# Designing a minibinder for a GreA/GreB family elongation factor

The target is a GreA/GreB family elongation factor from Sediminispirochaeta.

Target sequence: MTEKRIVLSRREYEKLWNIIEAMRSSNRLREPYLRHLYDELQAAVVLDEGVLPAGTVTLYAEVAYTNLSTGSRHQASIVFPADQNHDEKRYSIFTPLGAALIGESEHNRTICYAPAGDIPLRIDAITPPVH

Starting binder: QSEKDRKTFEDIIEMMPKKYRKAFREVFNNLGLEGLLEAFIFMDQLSSDDPEKDFKKFKRFVKSLYRRYRRR

Co-folded model of the target and the binder:
């Protein structure tokens, strides 16, 4: 929370920033999770694809996490909107869960700003994407 | 169209299923980035298990969007 520098590849960052900044300038950054994503992107550490640290949540990686309010354990992948599929636990980056997980490090805590209230999460494990 | 708006359009298009791309291009050409962002936010909220039903809802939304912008 006090150290909230997510890590993104340059390609991921440039696309996400272009879109979220356009939402802000068009006064469409009204949902708390979108404002959170905007804030995270402003402070992001941007690296080239080949130097991303192991244990970083990237797009299409499988993420195991714990809901710290309930203790329940979950799996998800964060994807672009075209590939979202809730039955297969694939969620858009432009959702509360996607915004909370993207670019986070394994073992870190983050906050999911959901409509029903803030949900503290802990990232337990990350499996990099396969072909 | 500004260079920045065109780049944002291209980034959004790259994230879309192919069946949505024609509609997004038309929205951008006719209504600019403002209309494009409204359509994008609406589409992102379509998370049902039925992609064909989602696409029909999206097309209906785009028609209503054109009506709103024509009356401005």
């Amino acid at each position: 929370m006090t150290e909230k520098r997510i890590v993104l590849s340059r390609r991921e960052y440039e696309k996400l920033w272009n879109i979220i900044e356009a939402m802000r300038s068009s006064n469409r950054l009204r949902e708390p999770y979108l404002r959170h994503l905007y804030d995270e992107l402003q402070a992001a550490v941007v690296l080239d694809e080949g130097v991303l640290p192991a244990g970083t949540v990237t797009l299409y990686a499988e993420v195991a996490y714990t809901n710290l309010s309930t203790g329940s354990r979950h799996q998800a992948s964060i994807v672009f909107p075209a590939d979202q599929n809730h039955d297969e636990k694939r969620y858009s980056i432009f959702t509360p869960l996607g915004a909370a997980l993207i670019g986070e490090s394994e073992h870190n805590r983050t906050i999911c700003y959901a409509p029903a209230g803030d949900i503290p999460l802990r990232i337990d494990a990350i499996t990099p994407p396969v072909h | 169209q500004s260079e920045k708006d065109r780049k944002t359009f291209e980034d959004i298009i790259e994230m879309m299923p192919k069946k949505y791309r024609k509609a997004f291009r038309e929205v951008f050409n006719n209504l600019g980035l403002e209309g494009l962002l409204e359509a994008f936010i609406f589409m992102d909220q379509l998370s049902s298990d039925d992609p064909e039903k989602d696409f029909k809802k999206f097309k209906r939304f785009v028609k209503s969007l054109y009506r709103r912008y024509r009356r401005r």

All structures and outcomes here are model predictions, untested by experiment.

## Round 1: Asp11Glu and Pro17Leu

The starting binder is the reference, the best design so far. Its Asp11 rests against target Lys15 and Ile19 and hydrogen-bonds to Asn18, while its loop residue Pro17 lies on target Ala82. Would Asp11Glu with Pro17Leu be a step backward?

Result: Yes, predicted binding worsens. Glu11 keeps the packing but loses the hydrogen bond, and Leu17 only grazes Ala82. Either loss could be responsible.

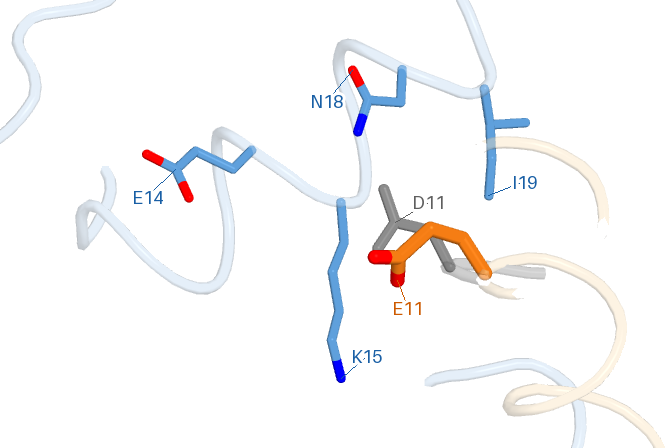
Asp11Glu beside target Lys15, Asn18 and Ile19, with the old side chain gray, the new one orange and target residues blue. Throughout, dashed lines are the polar contacts of just the one model drawn; the text follows the consensus of the predictions, so the two can differ.

## Round 2: Glu14Gln and Asp49Asn

Binder Glu14, in helix 1, forms a salt bridge with target Lys15, and binder Asp49, in a loop, sits near the like-charged target Asp87. What's the binding verdict on Glu14Gln with Asp49Asn?

Result: Indifferent, with no real change predicted. Gln14 hydrogen-bonds to Lys15, and Asn49 touches and hydrogen-bonds to Asp87. Losing an attraction may offset removing a repulsion, or neither may matter much.

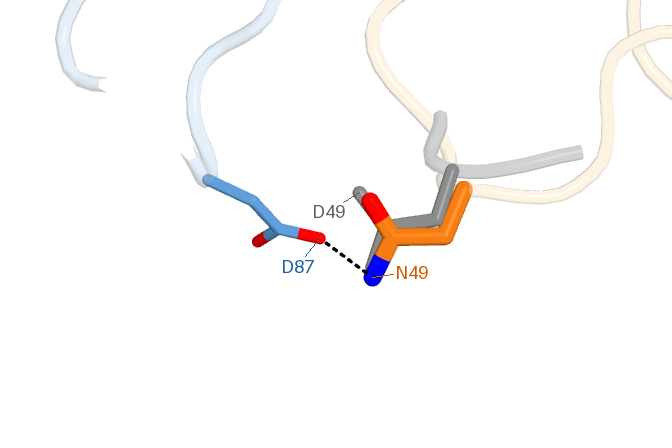
Asp49Asn beside target Asp87.

## Round 3: Glu14Ile and Met43Pro

Binder Glu14 pairs with target Lys15, while binder Met43, in helix 3, brushes target Pro81 and Gln84. What's the binding outcome of Glu14Ile with Met43Pro?

Result: A large predicted reduction, with no reliable bound structure. Isoleucine cannot form the salt bridge, and proline tends to disrupt helices, so both mutations are suspects.

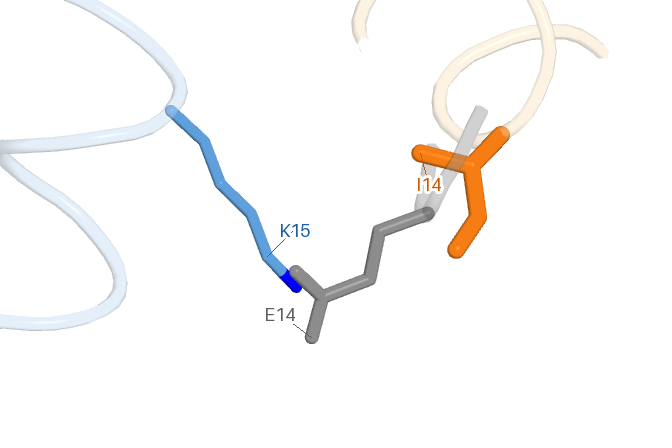
Glu14Ile beside target Lys15.

## Round 4: Thr8Asn

Binder Thr8, in helix 1, lightly touches target Asn18, Ile19 and Ala22. Is there any binding benefit from Thr8Asn?

Result: None. It is a predicted liability, and the binder's placement becomes uncertain. Asparagine is more polar and lacks threonine's methyl group, which probably makes it a poor neighbor for Ile19 and Ala22.

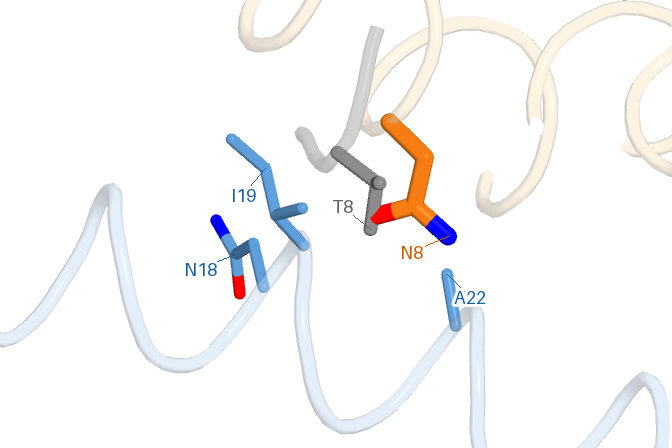
Thr8Asn beside target Asn18, Ile19 and Ala22.

## Round 5: Leu33Arg

Binder Leu33, in helix 3, just reaches target Ala22. Would Leu33Arg set the binder back?

Result: Yes, binding is predicted to weaken. Yet Arg33 lies against Ala22 and hydrogen-bonds to its backbone and to target Ser25 and Ser26. Binder Lys7 and Phe40 also gain contact with target Asn18 and Ile19, respectively. These added contacts leave the decline unexplained.

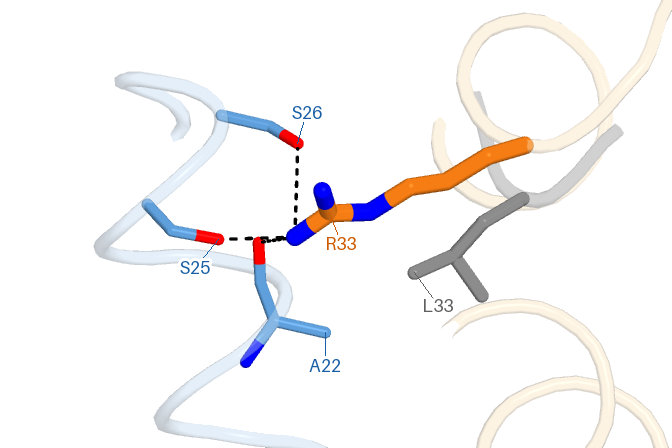
Leu33Arg beside target Ala22, Ser25 and Ser26.

## Round 6: Asp11Gln and Ser47Gln

Binder Asp11 touches target Lys15 and Ile19 and hydrogen-bonds to Asn18. Binder Ser47, in a loop, rests on target His86. What's the verdict on Asp11Gln with Ser47Gln?

Result: Indifferent, as modelled binding hardly moves. Gln11 gives up the packing on Lys15 and Ile19 but touches and hydrogen-bonds to Asn18, while Gln47 stays on His86. The Asn18 bond may matter more than the charge at position 11.

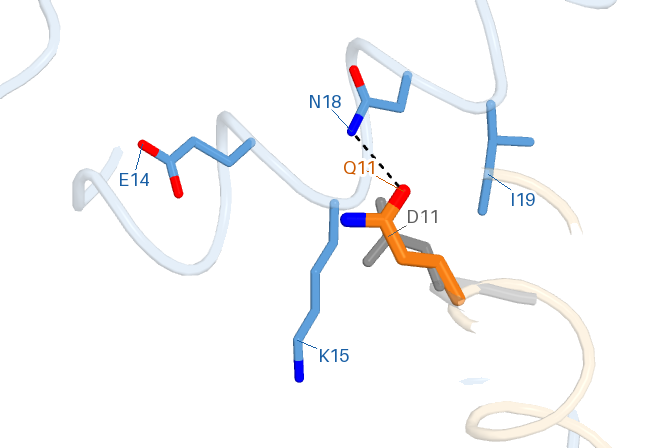
Asp11Gln beside target Lys15, Asn18 and Ile19.

## Round 7: Asp11Lys and Asp49His

Binder Asp11 lies against target Lys15, Asn18 and Ile19, and binder Asp49 is near target Asp87. What's the binding outcome of Asp11Lys with Asp49His?

Result: A predicted reduction, and no trustworthy arrangement of the complex emerges. Lys11 might repel target Lys15, though a contribution from His49 cannot be excluded.

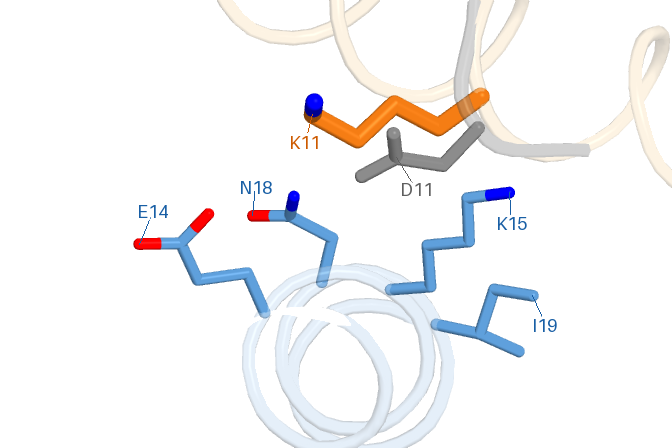
Asp11Lys beside target Glu14, Lys15, Asn18 and Ile19.

## Round 8: Glu38Arg and Phe40Tyr

In binder helix 3, Glu38 packs and forms a salt bridge with target Arg28, while Phe40 nestles against target Met23, Pro81 and Phe94. Does binding gain anything from Glu38Arg with Phe40Tyr?

Result: No, the pair is predicted to be a severe liability, with no dependable binding position. Arg38 would face another positive charge, and Tyr40 would bring a hydroxyl into a hydrophobic patch. Either could do the damage.

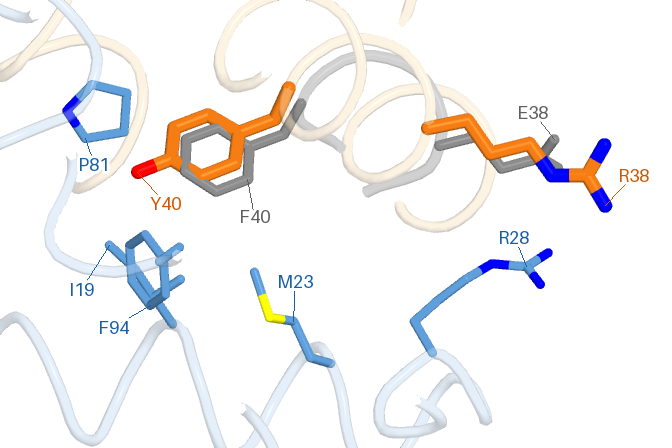
Phe40Tyr and Glu38Arg with target Ile19, Met23, Arg28, Pro81 and Phe94.

## Round 9: Pro17Trp

Binder Pro17 sits in the loop after helix 1, against target Ala82. Would Pro17Trp be a step backward?

Result: Yes, predicted binding worsens sharply, and the model cannot place the binder with confidence. Tryptophan may be too bulky, or the loop may need proline's rigidity. Both ideas fit the decline with Leu17 in round 1.

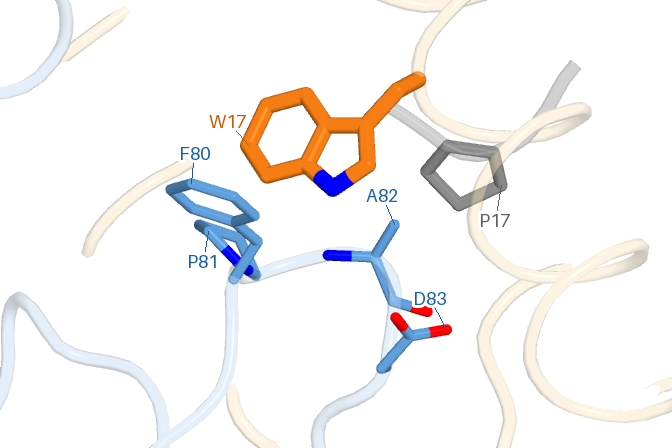
Pro17Trp, laid onto the earlier design's pose, beside target Phe80, Pro81, Ala82 and Asp83.

## Round 10: Ile41Phe and Arg68Lys

Binder Ile41, in helix 3, leans on target Arg28, while binder Arg68, in helix 4, makes no lasting target contact. What's the binding verdict on Ile41Phe with Arg68Lys?

Result: Unfavorable, with weaker predicted binding and an uncertain pose. Crowding by the larger Phe41 seems likelier than harm from the conservative change at 68, but neither is tried alone.

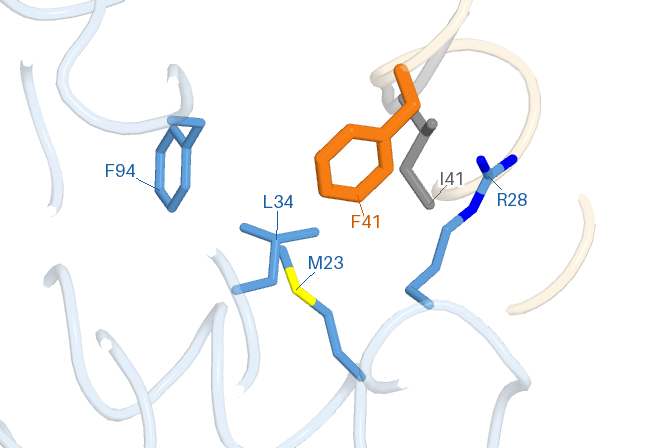
Ile41Phe beside target Met23, Arg28, Leu34 and Phe94.

## Round 11: Asp49Tyr and Tyr69Phe

Binder Asp49 lies near target Asp87, and binder Tyr69, in helix 4, skims target Arg28. What comes of Asp49Tyr with Tyr69Phe?

Result: No meaningful shift in predicted binding. Tyr49 rests on Asp87, Phe69 makes no steady contact, and binder Phe40 reaches target Ile19. As in round 2, removing the like charge brings no net gain, suggesting that this repulsion costs little.

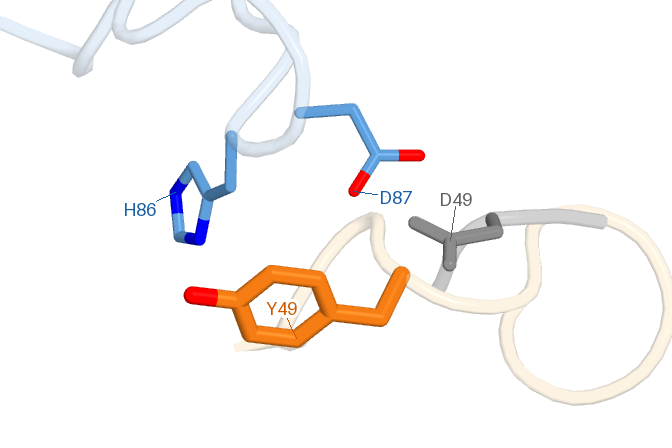
Asp49Tyr beside target His86 and Asp87.

## Round 12: Met15Ile

Binder Met15, at the end of helix 1, contacts target Lys15, Ile19, Phe80 and Pro81, and its backbone hydrogen-bonds to that of target Ala82. Is there any binding benefit from Met15Ile?

Result: Yes, a large predicted benefit, and this design becomes the reference. Ile15 loses the Lys15 contact but keeps the rest, including the backbone bond. With no contact added, a plausible explanation is that the compact, less flexible side chain fits this hydrophobic patch more snugly.

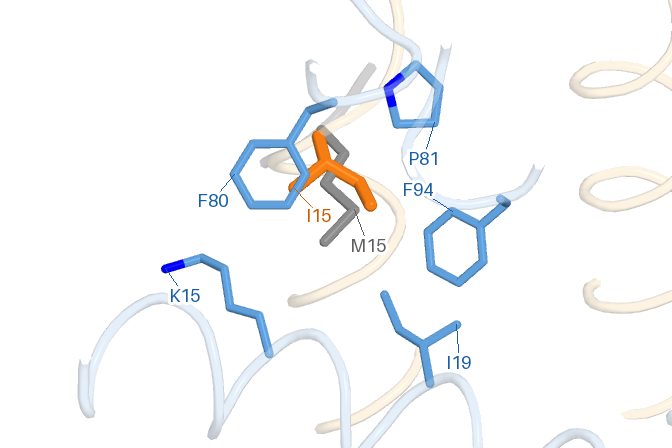
Met15Ile among target Lys15, Ile19, Phe80, Pro81 and Phe94.

## Round 13: Ser47Gly

In the new reference, binder Ser47 touches target His86 and hydrogen-bonds to it through both backbone and side chain. Would Ser47Gly cost the binder ground?

Result: No, the prediction is more like standing still, so Ser47 stays. Gly47 loses the hydrogen bonds and only grazes His86. Since glutamine is also tolerated in round 6, this contact probably contributes little.

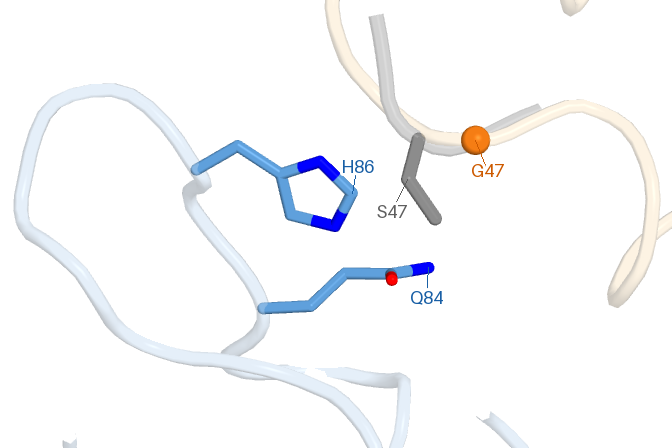
Ser47Gly beside target Gln84 and His86.

## Round 14: Asp44Asn

Binder Asp44, in helix 3, hydrogen-bonds to target Ser92 and lies against target Phe94. What's the binding verdict on Asp44Asn?

Result: Favorable, with stronger predicted binding, so Asn44 joins Ile15 in the reference. It keeps both interactions. Binder Pro17, Phe40 and Ile41 gain contact with target Pro81, Ile19 and Leu34, respectively, while binder Ser47 loses a hydrogen bond to His86. A neutral amide is probably easier than a charged carboxylate to bury beside Phe94.

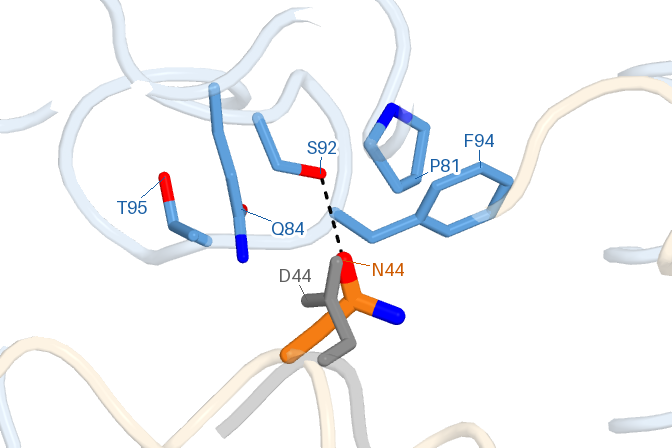
Asp44Asn among target Pro81, Gln84, Ser92, Phe94 and Thr95.

## Round 15: Ile12Val and Phe40Trp

Binder Ile12, in helix 1, touches target Ile19, and binder Phe40 now meets target Ile19, Met23, Pro81 and Phe94. What's the binding outcome of Ile12Val with Phe40Trp?

Result: A predicted reduction. Val12 still touches Ile19, but Trp40 loses Met23, and binder Leu37 gains contact with target Arg28. The larger ring may fit poorly, or the smaller valine may cover Ile19 less well.

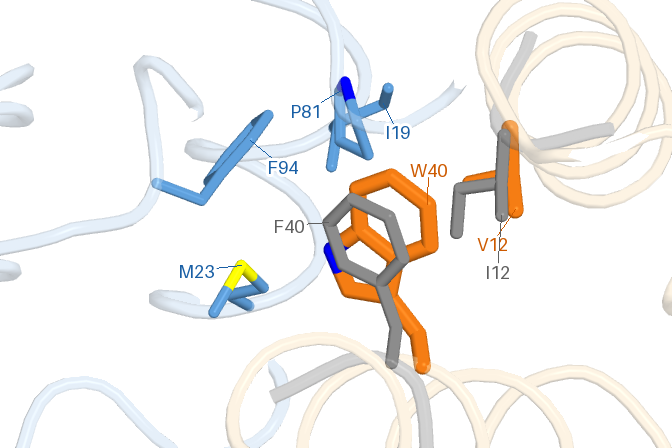
Phe40Trp and Ile12Val with target Ile19, Met23, Pro81 and Phe94.

## Round 16: Thr8Val and Met16Ala

Binder Thr8 brushes target Asn18, Ile19 and Ala22, and binder Met16, in a loop, brushes target Pro81 and Ala82. Does binding benefit from Thr8Val with Met16Ala?

Result: Yes, a gain is predicted, and both mutations are kept. Val8 settles against Asn18, Ile19 and Ala22, while Ala16 only skims Ala82. Replacing threonine's hydroxyl with a methyl probably suits this surface, consistent with the decline for polar Asn8, although Ala16 may share the credit.

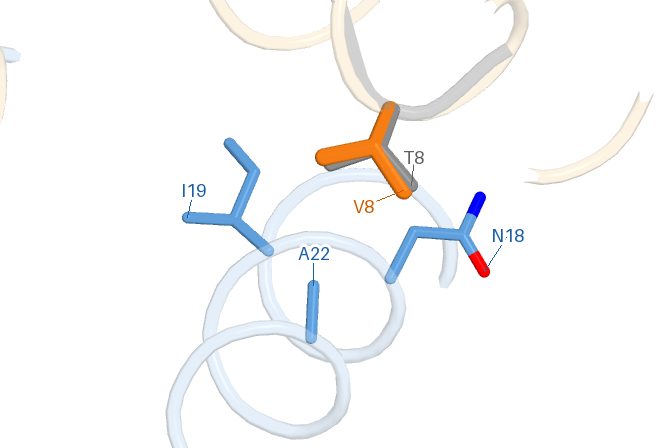
Thr8Val beside target Asn18, Ile19 and Ala22.

## The best design

The best design carries Thr8Val, Met15Ile, Met16Ala and Asp44Asn. It is predicted to bind far better than the start, with a confidently modelled interface.

Final binder: QSEKDRKVFEDIIEIAPKKYRKAFREVFNNLGLEGLLEAFIFMNQLSSDDPEKDFKKFKRFVKSLYRRYRRR

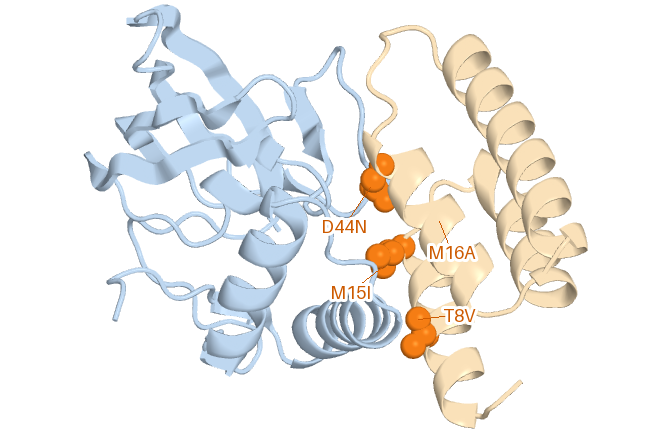
The final complex, with the target pale blue, the binder pale orange and the side chains that differ from the start as orange spheres.

## What does this target want from a binder?

The predictions favor well-fitted hydrophobic side chains over target Ile19, Ala22, Met23, Phe80, Pro81 and Phe94. Binder Val8, Ile12, Ile15, Leu37, Phe40 and Ile41 cover this surface, with Ile15 giving the largest predicted gain. Beside them, binder Pro17 sits against target Pro81 and Ala82.

At the rim, the predictions favor neutral Asn44 for bonding to target Ser92 beside Phe94. The best design also keeps Asp11's hydrogen bond to target Asn18, Glu14's salt bridge to target Lys15, and salt bridges from Glu34 and Glu38 to target Arg28. Binder positions 47 and 49 appear tolerant.

Single mutations argue against asparagine at binder position 8, tryptophan at 17 and arginine at 33. Paired mutations suggest, less firmly, avoiding positive charges at 11 and 38, larger rings at 40, an aromatic residue at 41 and proline within helix 3. Overall, the predictions reward small adjustments of shape and polarity over added bulk.